The binder covers a surface made mostly of loops and one face of a helix on a bacterial 2-iminobutanoate/2-iminopropanoate deaminase. The loops offer proline, leucine and tyrosine side chains, while the helix presents glutamates, amides and small alanines.

The target sequence is: MSRPPAPYSSARRAGELLFVSGQLGYLPDGRLAEGLAAQARQALANLEEVLAAHGLSRDDVVKCQVFLSSIEDWSDFNAVYKEHFNRPYPARSALGVRLHPGVLVEIEAVALCRTP

The binder is a 125-residue nanobody (VHH), which starts as: QVQLVESGGGLVQAGGSLRLACIASGRNFSIFIFAWFRQAPGKEREFVAAIMRVGGRTYYGESVKGRFTISRDNAKNTVYLQMNRLKPEDTAVYFCAAQDPATAPYNVFRSFDFWGQGTQVTVSS

Here is the predicted structure of the unmutated complex.
């Protein structure tokens, strides 16, 4: 018997775009990675798993929205982010907002579903 | 959906090795992420290892890191857990678990939707 779904999808396709729900820095054991850099790396890795399930990769991402529990983490986040994406970088907003307890970063994305 | 069947459990002497297999039936094995968990009597379920689709990334519980290796063979629809240098503390029922990243919004890897029935591993002193 399957679990009732959350009131949101992991991703939704609309035309040529794939909208991917915000990803968090959870490890497969159910714990959050420790610290901003580790959570950011894990959230980006989790994003790539969702993209890959739709036949896409980081290179197909055209927009990111980044939510930081503290805007002072901007520089530390950027260090991880720059190592993850290749040029040209996605368009981006990054905001300081209140997140669930323990969550330091959340990343949502829009990707282009390219036709060859 | 996917059905998971574990095998390879049994009784082994401390210091020995076992290789568990998890055979997945159903479509799209290659897109799933897989994990092994274990549960000893009277204890909560413990994460053992996970293997992702992208980059073949692997994760290990602290108590098994360096001794256990998770792998997958997409041609055989099989996930393996190689367990070396076994200790009596490794005695447990081992469960294979799977999750589809495309369809499970709880899937920030805090829960797995598909589970096998488990296979018993007993490590004697």
């Amino acid at each position: 018997m399957s679990r009732p779904p959350a009131p949101y999808s992991s991703a939704r396709r609309a035309g040529e775009l794939l909208f991917v729900s915000g990803q968090l820095g959870y490890l497969p054991d159910g714990r959050l990675a420790e610290g901003l850099a580790a959570q950011a790396r894990q959230a980006l890795a989790n994003l790539e798993e969702v993209l890959a399930a739709h036949g896409l990769s980081r290179d197909d991402v055209v927009k990111c929205q980044v939510f930081l529990s503290s805007i002072e983490d901007w520089s530390d986040f950027n260090a991880v982010y720059k190592e993850h994406f290749n040029r040209p970088y996605p368009a981006r907003s990054a905001l300081g907002v209140r997140l669930h307890p323990g969550v330091l970063v959340e990343i949502e994305a829009v990707a282009l579903c390219r036709t060859p | 959906q996917v059905q998971l069947v574990e095998s390879g459990g049994g009784l082994v002497q401390a210091g020995g090795s076992l290789r568990l297999a998890c055979i997945a039936s159903g479509r799209n094995f290659s897109i799933f992420i897989f994990a092994w968990f274990r549960q000893a009597p009277g204890k909560e379920r413990e994460f053992v290892a996970a293997i992702m689709r992208v980059g073949g990334r692997t994760y290990y519980g602290e108590s098994v890191k360096g001794r256990f290796t998770i792998s997958r063979d997409n041609a055989k629809n099989t996930v393996y857990l190689q367990m070396n240098r076994l200790k009596p503390e490794d005695t447990a029922v081992y469960f294979c678990a799977a999750q589809d990243p495309a369809t499970a919004p709880y899937n920030v890897f805090r829960s797995f939707d598909f589970w096998g029935q488990g296979t018993q591993v007993t490590v004697s002193s």

Numbering runs sequentially along each chain and follows no antibody scheme. All structures here are computed, and the effects on binding are estimates that no experiment has tested.

At the outset, the binder's second complementarity-determining region (CDR2) spans the target's helix around Glu49 and its loop around Pro28, where binder framework residue Phe47 also rests. CDR3 shares this area and extends toward the target's N-terminus. Each step makes one or two replacements in the parent sequence, meaning the best design so far.

Step 1 combines I31T in CDR1 with F109P in CDR3, and the predicted verdict is a gain. Binder Phe109 lies against target Pro28, Asn46 and Glu49, whereas Pro109 settles on target Tyr26 and Gly30. Nearby, binder Tyr106 reaches target Gln23, and binder Asn107 gains packing and a hydrogen bond with target Tyr8. Binder Arg57 gives up its salt bridge to target Glu49 and its hold on target Ala45. Proline restricts the backbone and may favor a better-fitting loop. Position 31 makes no lasting contact before or after, but its share cannot be separated out. Both replacements enter the parent sequence.

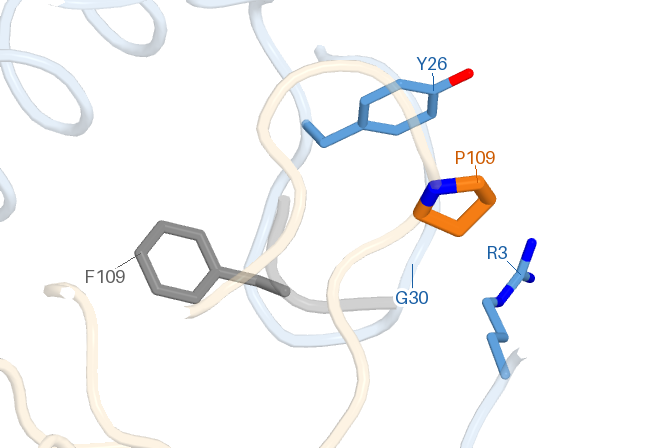
F109P, with the old side chain in gray laid onto the new pose, the new one in orange, and target Arg3, Tyr26 and Gly30 in blue. These views use one predicted model apiece and draw its polar contacts as dashes; the discussion ignores those that don't recur across predictions.

In step 2, after A104G and R110I in CDR3, predicted affinity holds. Binder Ile110 keeps the arginine's contact with target Pro28 but has no polar group to replace its hydrogen bond to target Asn46. Binder Gly104 forms a backbone hydrogen bond to target Ser10, which the alanine only grazes. These changes may offset each other or may each matter little. The parent sequence stays.

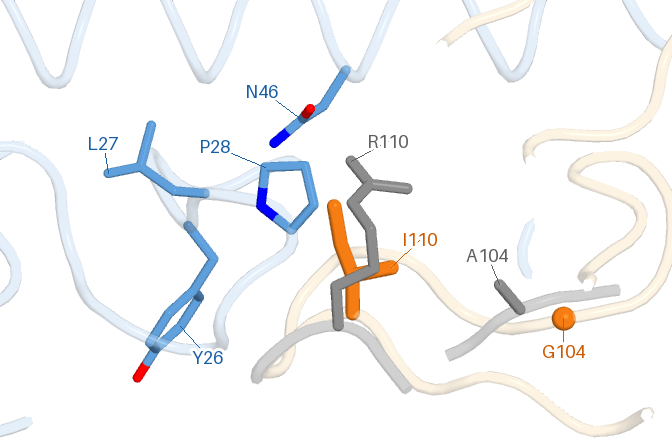
R110I and A104G, shown with target Tyr26, Leu27, Pro28 and Asn46.

Step 3 makes Y59W in CDR2, and the modeled variant binds far less favorably than the parent sequence. Binder Tyr59 rests against target Leu27, Pro28 and Gln42 and hydrogen-bonds to that glutamine. Tryptophan keeps the two loop contacts but loses Gln42 altogether. An aromatic ring alone seems insufficient here, and tyrosine's size and hydroxyl probably let it link loop and helix.

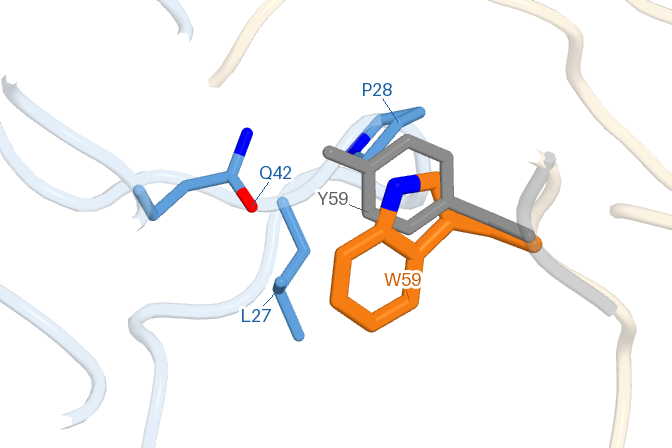
Y59W beside target Leu27, Pro28 and Gln42.

Step 4 models Y59S with T103V in CDR3, and the pair is expected to impair binding severely. The variant cannot be placed reliably on the target, so there are no new contacts to read. Binder Thr103 only brushes target Ser10, which makes loss of the Tyr59 ring the likelier cause, though it is not isolated. Serine has a hydroxyl but lacks tyrosine's reach and packing surface.

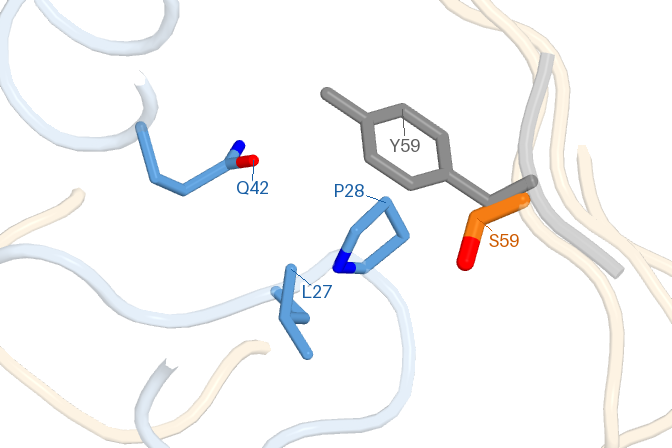
Y59S, shown with target Leu27, Pro28 and Gln42.

Step 5, V108I with D113E in CDR3, is classed as neutral for predicted affinity. Binder Val108 skims target Arg3 and Tyr26, and isoleucine adds only a light touch on target Tyr8. Binder Glu113 loses the aspartate's faint contact with target Ser2, while binder Pro105 picks up target Ala6. These conservative replacements at the rim are not kept.

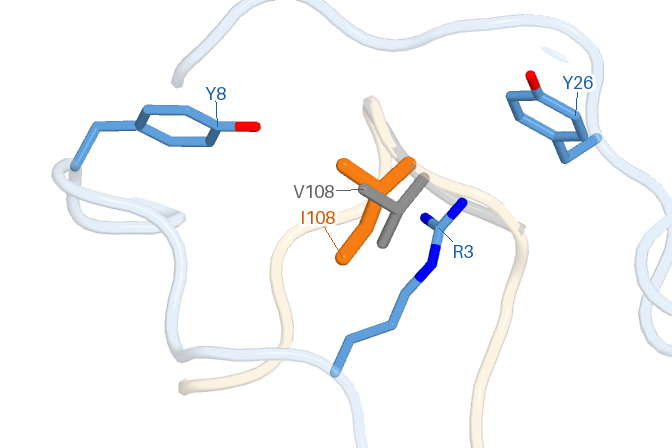
V108I near target Arg3, Tyr8 and Tyr26.

Step 6 tries F112K in CDR3, and the computed verdict is a loss. Binder Phe112 hardly meets target Pro28, while lysine hydrogen-bonds to that residue's backbone. At the same time, binder Arg110 loses target Pro28 and Asn46. The phenylalanine may help support the shape of CDR3, a role for which a flexible, charged side chain is poorly suited.

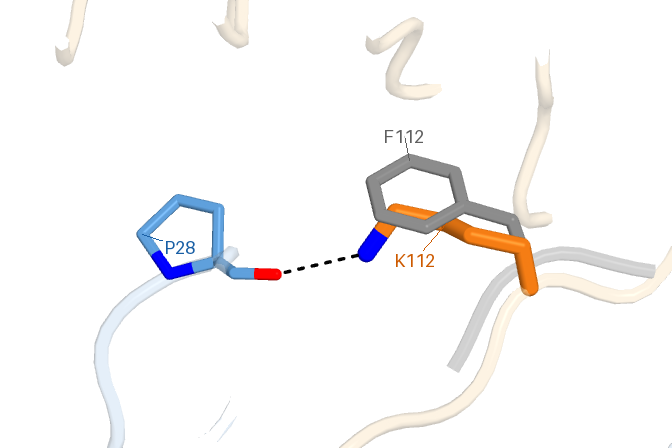
F112K next to target Pro28.

In step 7, as a result of I33M in CDR1, predicted affinity decreases. Binder Ile33 sits at the edge of target Glu49. The longer methionine reaches target Pro28 instead, and binder Met52 loses its own contact with that proline. The two methionines plausibly compete for the same space, so the new contact comes at the expense of an established one.

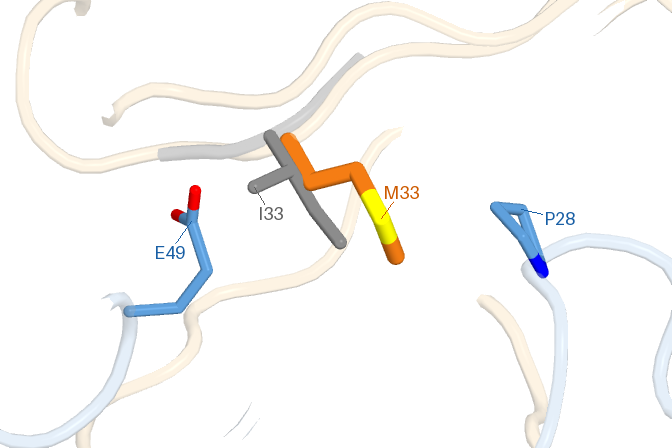
I33M with target Pro28 and Glu49.

Step 8 pairs V54G and R57F in CDR2, and in the model this variant binds far less favorably than the parent sequence. No dependable arrangement of the complex emerges. In the parent sequence, binder Val54 lies on target Glu48 and Glu49 and uses its backbone to hydrogen-bond to Glu49, while binder Arg57 just reaches target Ala45. Glycine removes the valine's packing surface and loosens the backbone, although the new phenylalanine may also contribute.

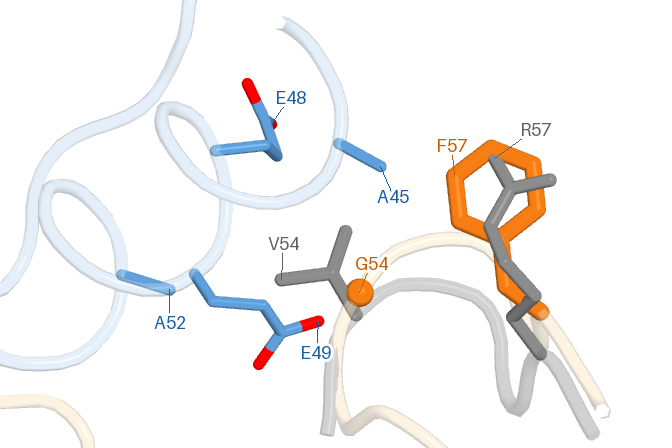
V54G and R57F, shown with target Ala45, Glu48, Glu49 and Ala52.

What is modeled in step 9 is S111Q in CDR3, and it appears to leave binding unaffected. Binder Ser111 has a marginal contact with target Arg3, and glutamine finds no regular partner. Binder Ile33 gains target Glu49 as binder Tyr106 loses target Gln23. This peripheral position seems to have room for a longer polar side chain, but the parent sequence keeps serine.

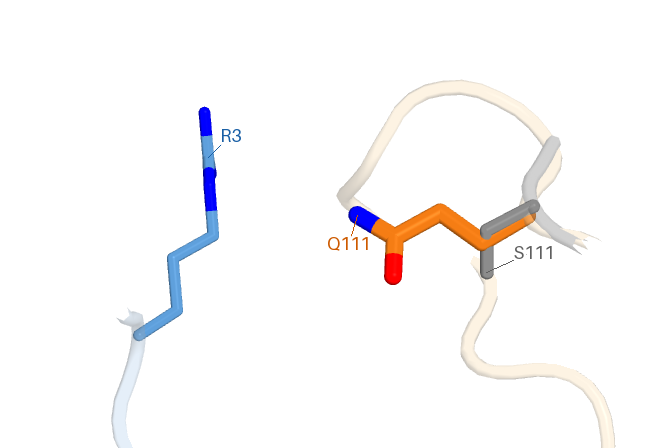
S111Q near target Arg3.

Step 10, V54Y in CDR2 with A102Q in CDR3, is predicted to be strongly affinity-reducing. Binder Tyr54 lies on target Ala52 and Ala53, abandoning the valine's contacts with target Glu48 and Glu49. Binder Gln102 loses the alanine's backbone hydrogen bond to target Ser10, and binder Tyr59 slips off target Leu27. Binder Arg57 recovers its salt bridge to target Glu49 without rescuing the design. Either larger side chain could be pushing the binder out of place.

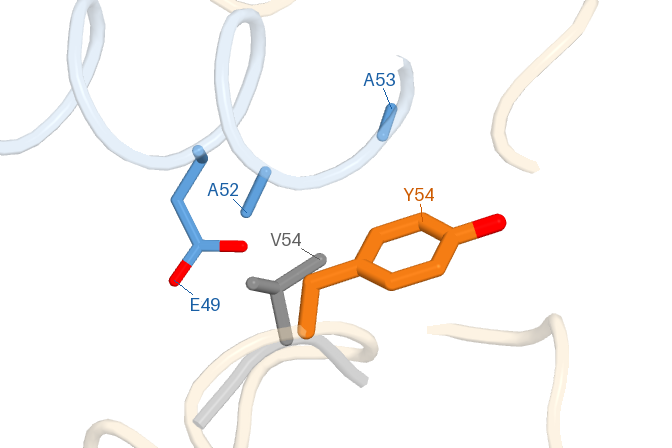
V54Y, with the old binder laid onto the new pose, beside target Glu49, Ala52 and Ala53.

Step 11 tests R110S in CDR3, and the predicted verdict is neutral. Serine trades the arginine's packing on target Pro28 and hydrogen bond to target Asn46 for a hydrogen bond to the Pro28 backbone. Together with step 2, this suggests that binder Arg110 is dispensable, and that its lost contacts do not by themselves explain step 6. The parent sequence is unchanged.

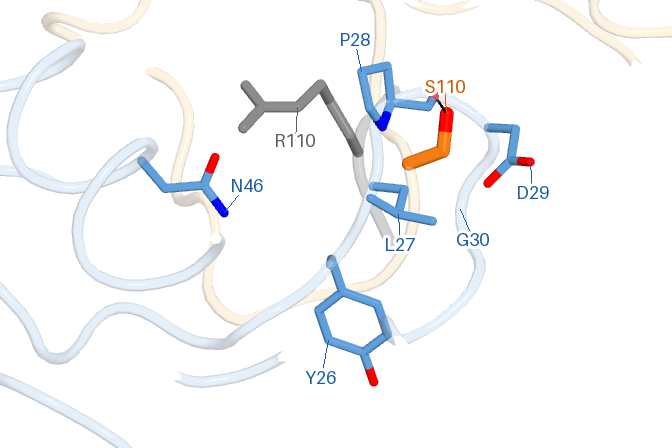
R110S with the target loop from Tyr26 to Gly30 and target Asn46.

In step 12, with A104S and N107L in CDR3, computed affinity stays about level. Binder position 104 still only grazes target Ser10. Binder Leu107 loses the asparagine's contact with target Leu24 but stays against target Tyr8, hydrogen-bonding to it through the backbone, which may explain why a nonpolar side chain is tolerated. The salt bridge from binder Arg57 to target Glu49 returns with no net benefit. Neither replacement is kept.

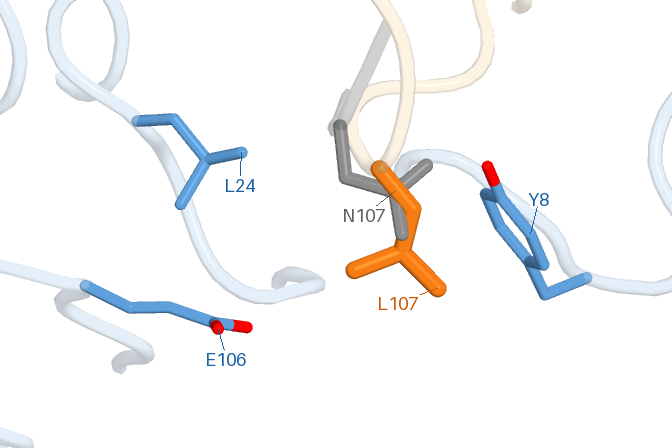
N107L with target Tyr8, Leu24 and Glu106.

Step 13 combines V54Y with the reversion P109F, and the modeled complex is far less favorable than that of the parent sequence. Binder Phe109 spreads over target Tyr26, Leu27, Pro28 and Asn46, yet CDR2 loses its seating. Binder Tyr54 scarcely reaches target Ala52, binder Met52 leaves target Pro28, and binder Arg53 swaps its backbone hydrogen bond to target Glu49 for a salt bridge. Both Tyr54 variants fare badly, which casts suspicion on that replacement without isolating it.

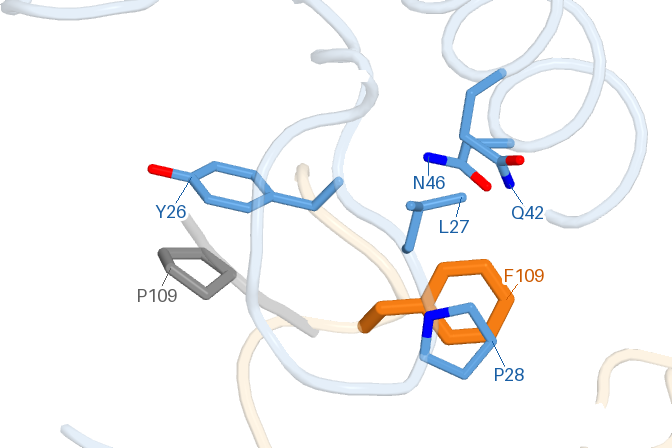
P109F, with the old binder laid onto the new pose, near target Tyr26, Leu27, Pro28 and Asn46.

Step 14 models D113T in CDR3, which appears to leave binding much as it is. The aspartate's slight contact with target Ser2 disappears, and binder Tyr106 gains target Leu24. Since glutamate is also tolerated in step 5, neither exact length nor negative charge seems necessary here. Asp113 remains in the parent sequence.

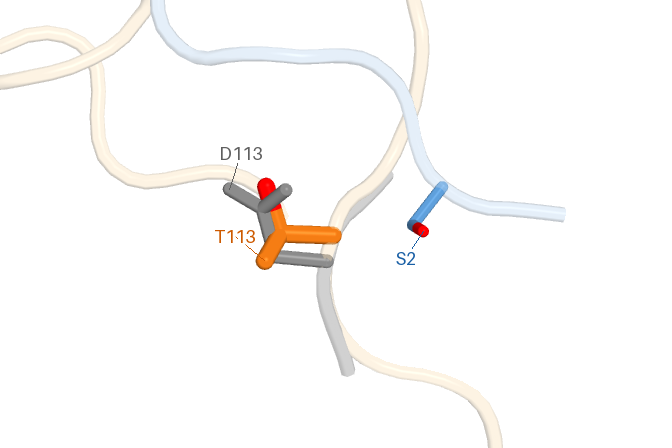
D113T near target Ser2.

Step 15, R57Y in CDR2 with P101H in CDR3, is classed as sharply reducing predicted affinity. In the parent sequence, binder Pro101 rests on target Glu49 and binder Arg57 brushes target Ala45. The variant has no trustworthy placement, so its contacts cannot explain the result. Losing a compact, rigid proline may distort CDR3, but an aromatic residue at position 57 also features in step 8 and could be responsible.

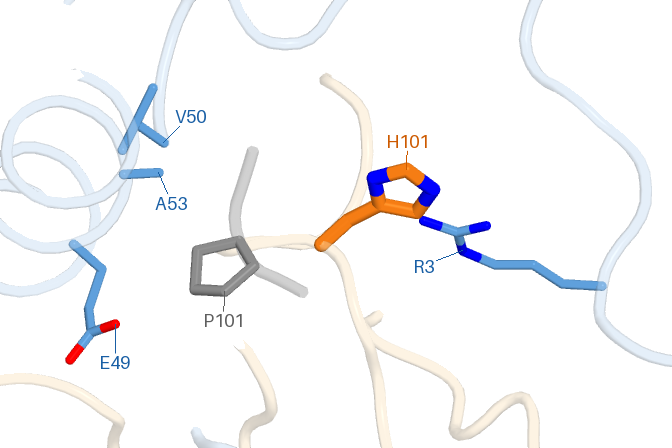
P101H, shown with target Arg3, Glu49, Val50 and Ala53.

Step 16 makes R53A in CDR2, and the computed verdict is a gain. Binder Arg53 lies against target Ala52 and hydrogen-bonds to its backbone. Alanine gives up both contacts but keeps the backbone hydrogen bond to target Glu49, and binder Ile33 now packs against that glutamate. The same Ile33 contact brings no gain in step 9, so it is an incomplete explanation. Perhaps removing a long, flexible side chain lets CDR2 settle more easily against the helix. R53A joins the parent sequence.

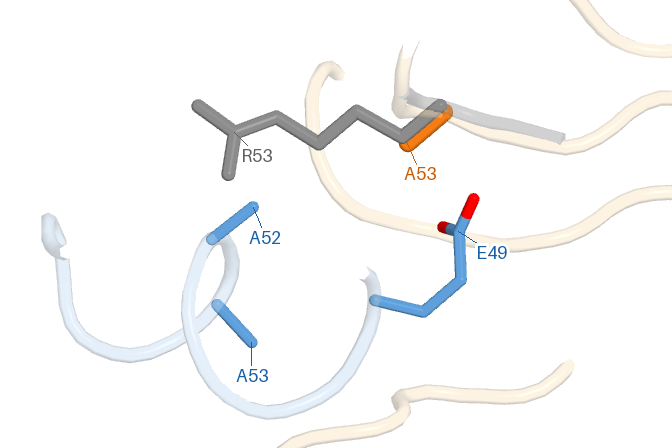
R53A beside target Glu49, Ala52 and Ala53.

In step 17, as a result of P101M and Y106M in CDR3, expected affinity falls. Binder Met101 makes only glancing contacts in place of the proline's packing on target Glu49 and backbone hydrogen bond to target Ser10. Binder Tyr106 covers target Tyr8, Gly22 and Leu24, whereas Met106 shifts to target Ser10, Gln23 and Val50. Binder Ile33 and Ala102 also lose packing contacts. Exchanging two rings for flexible chains probably loosens the fit, though their shares are unknown.

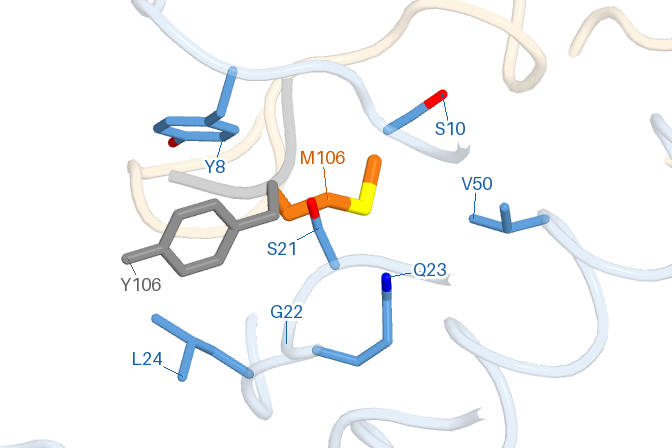
Y106M with target Tyr8, Ser10, Gly22, Gln23, Leu24 and Val50.

The best design overall comes from step 16 and carries I31T, R53A and F109P. It is predicted to bind far better than the starting design, with a confidently modeled interface in which binder Thr31 now touches target Ala53.

Its sequence is: QVQLVESGGGLVQAGGSLRLACIASGRNFSTFIFAWFRQAPGKEREFVAAIMAVGGRTYYGESVKGRFTISRDNAKNTVYLQMNRLKPEDTAVYFCAAQDPATAPYNVPRSFDFWGQGTQVTVSS

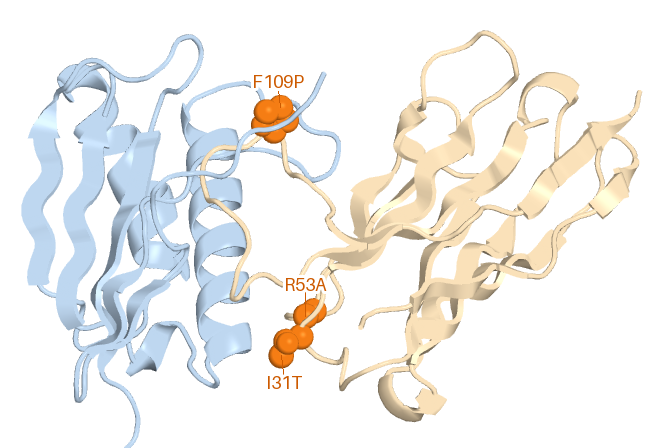
The whole final complex, with the target in pale blue, the binder in pale orange, and side chains that differ from the start as orange spheres.

The predictions favor a binder that holds the target's Pro28 loop and Glu49 helix together. Binder Phe47, Ala50 and Met52 give the proline a nonpolar surround, and Tyr59 supplies both a ring for the loop and a hydrogen bond to target Gln42. Against the helix, compact binder residues Ala53 and Val54 are favored, with their backbones bonded to target Glu49 and binder Ile33 alongside. In CDR3, the favored arrangement has Pro101 and Ala102 at target Ser10, Tyr106 and Asn107 at target Tyr8, and Pro109, introduced together with Thr31, at target Gly30.

Binder positions 104, 107, 108, 110, 111 and 113 tolerate the replacements tried without improving. The models argue against tryptophan at 59, methionine at 33 and lysine at 112. On the weaker evidence of paired replacements, they also discourage serine at 59, glycine or tyrosine at 54, aromatic residues at 57, and disturbing Pro101, Ala102 or Tyr106. A salt bridge to target Glu49 accompanies no predicted gain, so this glutamate appears better served by close packing and backbone hydrogen bonds.